# Side-chain variants of a minibinder against prephenate dehydratase

Target, prephenate dehydratase from Pseudomonadota: MNVALMDGPKDQHSENITDSYDWVRKVHTLGPAGTNCEKAALKWAALKCKKAELALHESMERAAEQVAACGCSVLLSVVAYPQLHSIIYEHIAQLGLLDVFIMKTDDMVLASVSGQMPTLCQTHPAPEKLLPAQMQRIYAASNAHAAAEVMAGRGDGCITTLAAAEQHGLKVVQTFGQVPMGFTIHGPLKHARCRDIDFEASDHKRSIPQ

Starting binder, 73 residues: SGRRAILRREVDEVERMLRELLRKNPGKISPEKERYLRKFAQWLRENVDDPEITPDEMQDVINGYREKLRDAA

Structure prediction before any mutation:
Amino acid sequence: MNVALMDGPKDQHSENITDSYDWVRKVHTLGPAGTNCEKAALKWAALKCKKAELALHESMERAAEQVAACGCSVLLSVVAYPQLHSIIYEHIAQLGLLDVFIMKTDDMVLASVSGQMPTLCQTHPAPEKLLPAQMQRIYAASNAHAAAEVMAGRGDGCITTLAAAEQHGLKVVQTFGQVPMGFTIHGPLKHARCRDIDFEASDHKRSIPQ
Amino acid sequence: SGRRAILRREVDEVERMLRELLRKNPGKISPEKERYLRKFAQWLRENVDDPEITPDEMQDVINGYREKLRDAA
């Protein structure tokens, strides 16, 4: 059954192009460079808003603060970010959900300095369950940051991406493969389609990265 | 396809444009902007043959990047 078979008001179709993002000047997201968030933001910007630049932050919370203070930018977040709900409600008066898409992420690995099973691992909280339950861990702000922290002498291994491990010369102990992941775009309420929801309205737009 | 071969050559061109932009403008482009431009060029190279991105969409992305390079000059 396809709802598109119903005769809706034709003027509503012509009034709204909800996936027009020409107003976006910056896409803010979690850094550092080389992360899946950066790659997702590049992909979304390349396909949706040709003039936008990226801004990378030490935390998703700091990125969200920048977006909430600006009418011409968006936040790219990842559904697996542990505190995404806190970010959403903290900025509920300024930001709304604009788009959602799926992207395959980089191969995930357990890597170590020596190539042997590590004893103290850096990991972002999201993939931490890839570690054995009794493995000692230090929490990192991102997969790429986890690798950088090991290189700075804090821990002897990490859960990170294959690309980050290779970039830093860390030796791969185990591979876990690519994980398809959901990413979200948040921006000023005036651009959010969900603000126009009445009881009979449906979503008019999906970002489909295929 | 033949269309992808054309797109690959256009990526070659914008990669050359980026190298010339950076060479001709030392110190004029912030490190943050330079890193962004290089990551975008890398993205183009990695995705120019992606069947999930149509040739028309890829052409639009390349054209947008070309504009970014001209504006940065």

The site comprised a target helix running through Glu38 to Leu47, the following loop from Cys49 to Ala52, a strand carrying Glu53 and Leu54, and nearby Ala33. All structures and binding effects described here were computed, not measured.

In the starting model, the binder's second helix laid Phe40 and Trp43 against the target helix and Tyr36 against the strand. Its third helix placed Val61 on target Ala46 and Leu47, and Lys68 at the loop. Each step made one mutation in the working design, meaning the best design up to that point.

## Step 1: E52Y

Binder Glu52, in a loop, had no persistent contact with the target. Following E52Y, the complex showed greatly impaired predicted binding, and the mutation was dropped. The variant could not be placed reliably, so contacts offered no explanation. The tyrosine may have disturbed the binder's own loop.

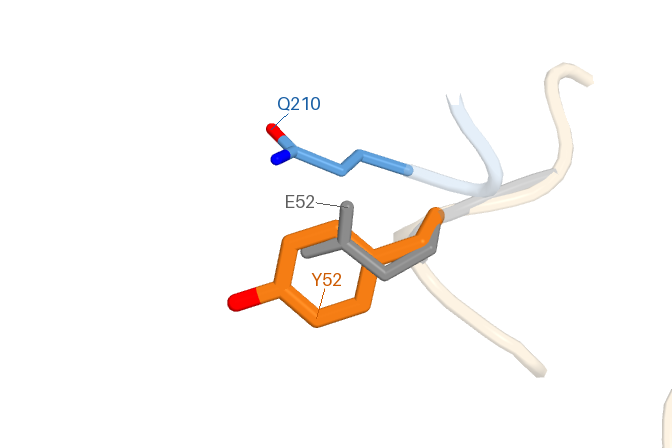
E52Y laid onto the earlier design's pose near target Gln210, with the old side chain gray, the new one orange and the target blue. These views use one predicted model apiece and draw its polar contacts as dashes; the text follows the consensus of the predictions, so the two can differ.

## Step 2: K39I

Binder Lys39, on the second helix, formed a salt bridge with target Glu38. The K39I variant was compared with the working design, and its modelled binding was judged equivalent, so lysine stayed. Isoleucine rested against target Glu38 and Leu42, and this packing plausibly made up for the lost charge pair.

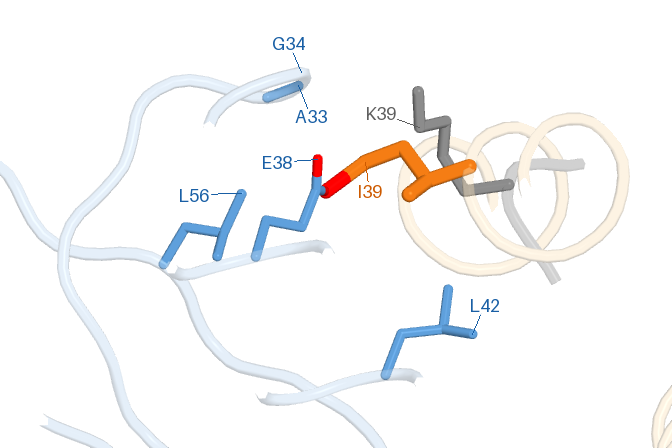
K39I beside target Glu38 and Leu42.

## Step 3: F40M

Phe40, on the binder's second helix, lay against target Ala46. The prediction marked F40M as probably neutral, and it was not kept. Methionine also reached Ala46, while binder Lys68 gained contact with target Lys51. Either nonpolar side chain apparently sufficed to cover the alanine in this background.

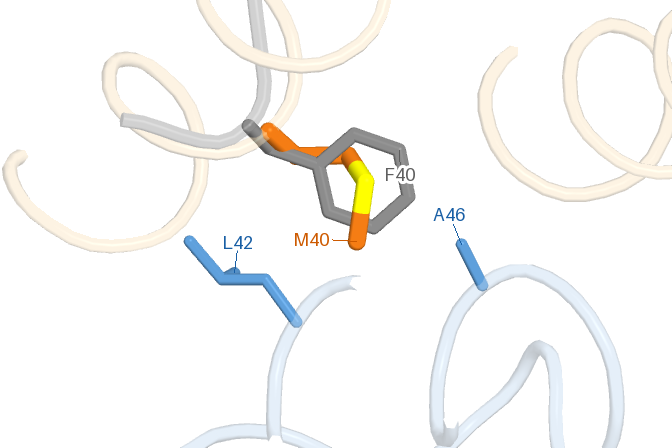
F40M with target Leu42 and Ala46.

## Step 4: K68R

Lys68, on the binder's third helix, hydrogen-bonded to the backbone of target Lys50 and Ala52. Following K68R, predicted binding improved greatly, and the variant became the working design.

Arginine retained the bond to Ala52. Elsewhere, binder Arg35 lost its salt bridge to target Glu38, and binder Tyr36 lost its contacts with target Ala52 and Glu53. These changes did not account for the gain. One possibility is that the flat guanidinium group, with its several hydrogen-bond donors, suited the loop's carbonyls better than lysine's amine.

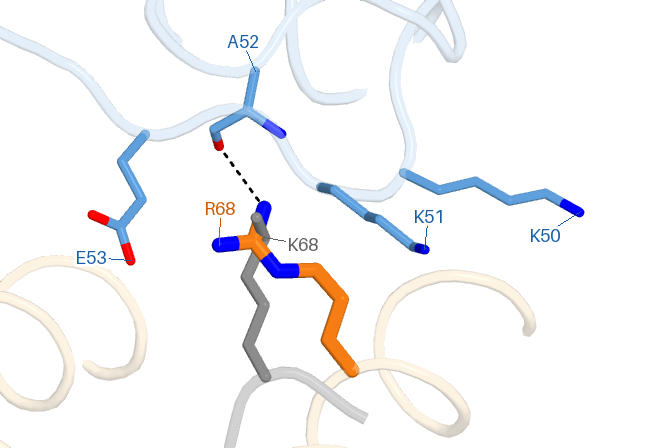
K68R alongside target Lys50, Lys51, Ala52 and Glu53.

## Step 5: K39R

Binder Lys39 now both leaned on target Glu38 and paired with its charge. Set against the working design, K39R was predicted to bind worse and was discarded. Arginine kept the salt bridge without the packing, while binder Tyr36 regained target Ala52 and Glu53. Since isoleucine had been tolerated earlier, fit may have mattered more here than charge.

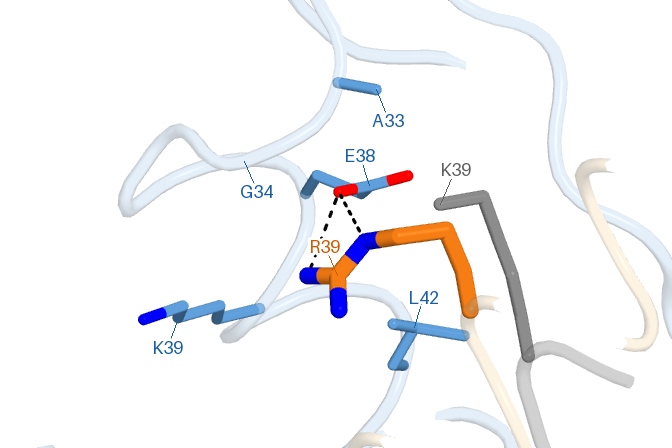
Binder K39R near target Glu38, Leu42 and the target's own Lys39.

## Step 6: F40Q

Binder Phe40 by now covered target Leu42, Ala45 and Ala46. F40Q came out of the calculation as probably a worse binder, so phenylalanine remained. Glutamine only grazed target Leu42 and Ala52. Its polar amide was presumably a poor match for this nonpolar face of the helix.

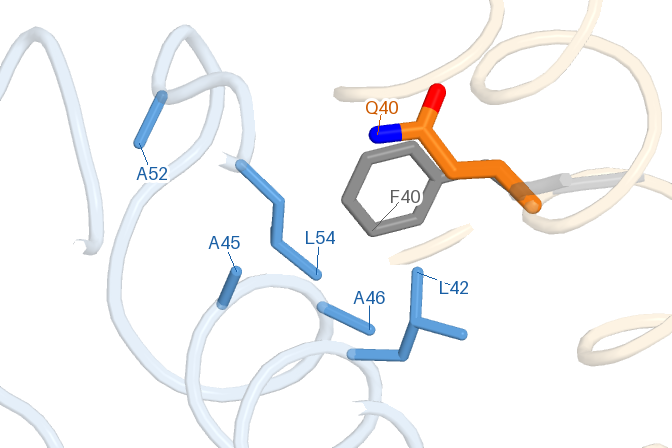
F40Q among target Leu42, Ala45, Ala46 and Ala52.

## Step 7: R68W

Binder Arg68 donated a hydrogen bond to the backbone of target Ala52. Following R68W, the complex showed severely impaired computed binding, and arginine was retained. The binder took a different pose, with Trp68 against target Leu84, His85, Ile88 and Tyr89 and a backbone hydrogen bond to Tyr89. The bulky indole probably could not replace a slender, positive donor at the original loop.

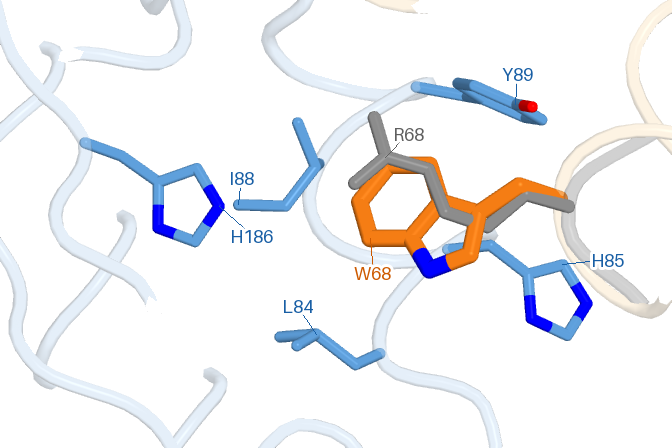
R68W with target Leu84, His85, Ile88 and Tyr89, the earlier binder laid onto the variant's pose.

## Step 8: E67D

Glu67, on the binder's third helix, had initially paired with target Lys51 but now had no stable partner. The E67D variant's modelled binding was judged worse than the working design's, and it was set aside. Aspartate made no lasting contact either, leaving the result unexplained at the interface. Its lower helix propensity may have contributed.

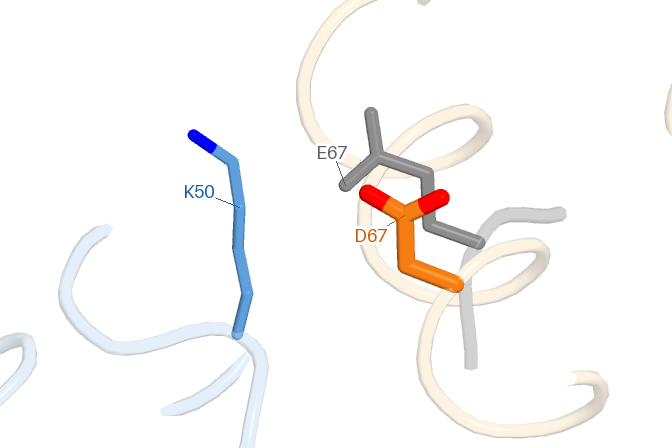
E67D near target Lys50.

## Step 9: E32D

Glu32, on the binder's second helix, formed a salt bridge with target Lys26 but also sat near the negative target Glu53. E32D was predicted to be roughly neutral and was not carried forward. The shorter aspartate engaged neither residue, so losing an attraction may have been offset by losing a repulsion.

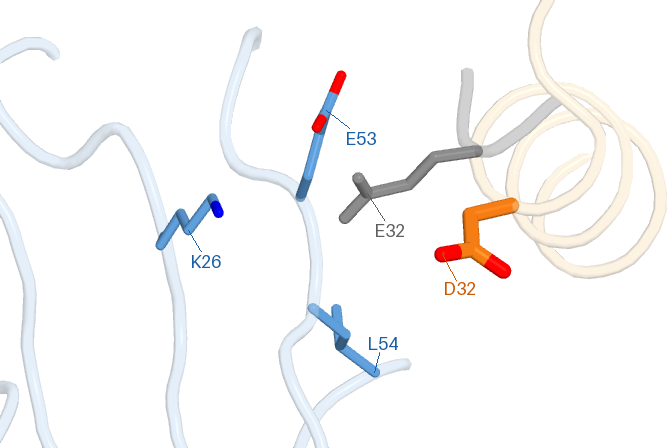
E32D with target Lys26, Glu53 and Leu54.

## Step 10: F40M

F40M was now made in the design containing Arg68, where binder Phe40 spanned target Leu42, Ala45 and Ala46. Following the mutation, predicted binding was impaired, and phenylalanine stayed. Methionine reached only Ala46, although binder Tyr36 recovered target Ala52 and Glu53. The same swap had been neutral when the ring touched Ala46 alone, which suggests that there was now more packing to lose.

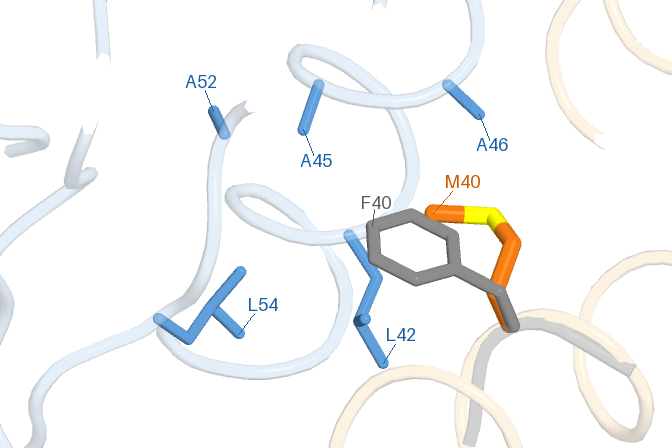
F40M among target Leu42, Ala45, Ala46 and Leu54.

## Step 11: R35H

Arg35, on the binder's second helix, no longer held any consistent target contact. Compared with the working design, R35H was predicted to bind better and took its place. Histidine merely brushed target Glu38, too little to explain the gain. A compact, largely neutral ring may have fitted this edge more easily than a long, unpaired cation.

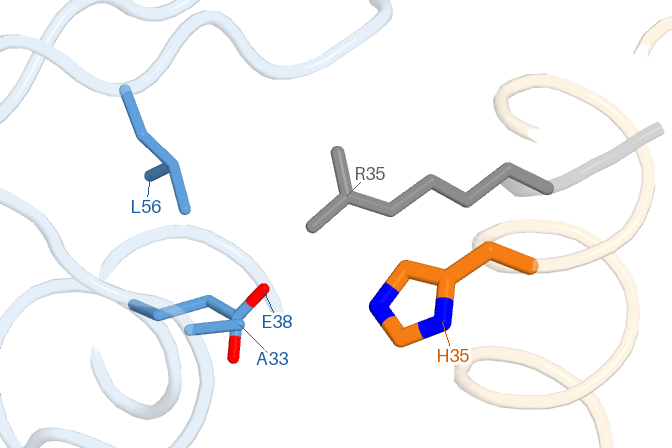
R35H near target Ala33, Glu38 and Leu56.

## Step 12: W43Q

Trp43, on the binder's second helix, lay across target Leu42, Lys43, Ala46 and Leu47. The calculation marked W43Q as probably a far worse binder, and it was rejected. No dependable pose emerged for the variant. The broad indole had likely anchored the binder on a hydrophobic patch that the smaller, polar glutamine could not cover.

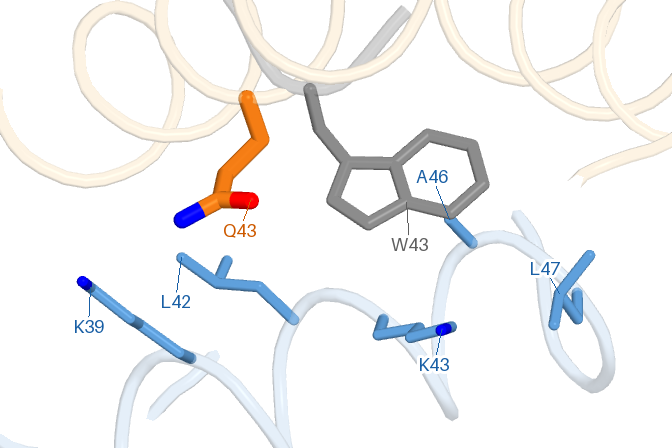
W43Q facing target Leu42, Lys43, Ala46 and Leu47.

## Step 13: K33D

Lys33, on the binder's second helix, made only glancing contact with target Glu53. Following K33D, the complex showed weaker predicted binding, so lysine was kept. Aspartate put a negative charge close to Glu53, and repulsion was the likely cost. Even a lightly engaged position can be sensitive to the sign of its charge.

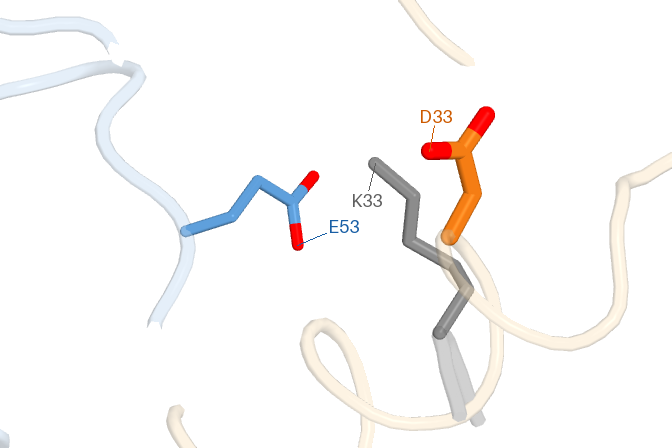
K33D beside target Glu53.

## Step 14: Y36F

Tyr36, on the binder's second helix, hydrogen-bonded to target Glu38 and rested on target Leu54. The Y36F variant's computed binding was judged better, and it became the working design.

Phenylalanine lay against target Glu53 and Leu54. Binder His35 gained a hydrogen bond to Glu38, while binder Phe40 lost contact with target Ala45. Removing the hydroxyl may have let the ring settle on the strand while histidine took over the polar interaction.

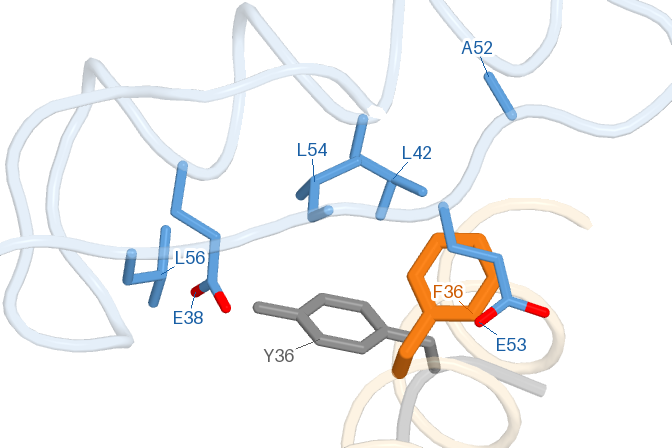
Y36F with target Glu38, Glu53 and Leu54.

## Step 15: F36M

Binder Phe36 covered target Glu53 and Leu54. F36M was predicted to give a worse binder and was not adopted. Methionine kept only Leu54. Binder Lys39 gained target Glu38 and Leu42, and binder Phe40 regained target Ala45, but binder Trp43 and Ile53 lost target Leu47, and binder Arg68 came away from target Lys51. A rigid ring may have seated the whole interface better than a flexible chain.

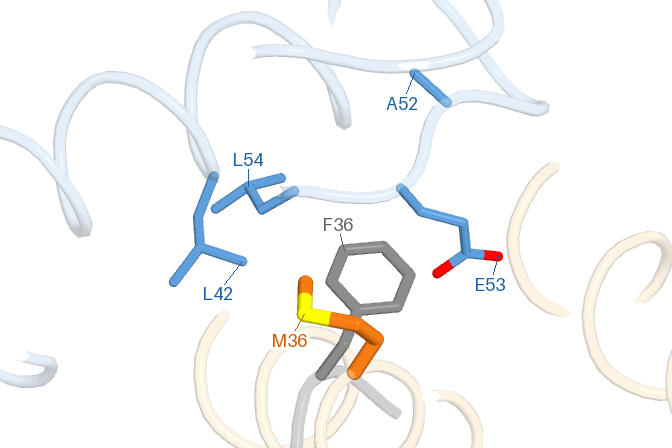
F36M near target Leu42, Ala52, Glu53 and Leu54.

## The final design

The best design carried K68R, R35H and Y36F. It was predicted to bind far better than the starting binder, with a confidently modelled interface.

Final sequence: SGRRAILRREVDEVERMLRELLRKNPGKISPEKEHFLRKFAQWLRENVDDPEITPDEMQDVINGYRERLRDAA

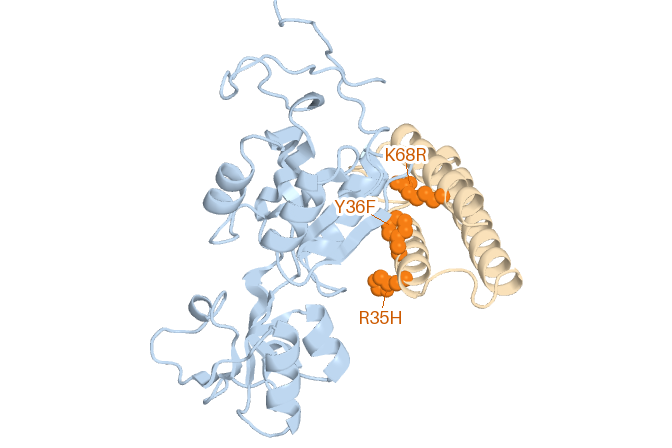
The whole final complex, with the target pale blue, the binder pale orange and the side chains that differ from the start as orange spheres.

## What this target wants from a binder

The predictions favored an aromatic core: binder Trp43 over target Leu42, Lys43, Ala46 and Leu47, binder Phe40 on target Leu42 and Ala46, and binder Phe36 on target Glu53 and Leu54. Binder Ile53 and Val61 added nonpolar contacts around target Leu47, although neither was varied.

At the target loop they favored arginine at binder position 68, which in the final model hydrogen-bonded to the backbone of target Ala45, Cys49, Lys50 and Ala52. Around the rim, binder His35 bonded to target Glu38, binder Lys33 paired with target Glu53, and the untested binder Asp71 paired with target Lys51.

On the binder, the predictions disfavored glutamine at 40 or 43, methionine at 36 or in place of a well-packed Phe40, tryptophan at 68, arginine at 39 and aspartate at 33. E52Y and E67D also lowered predicted binding, so a position without a target contact should not be assumed free to change.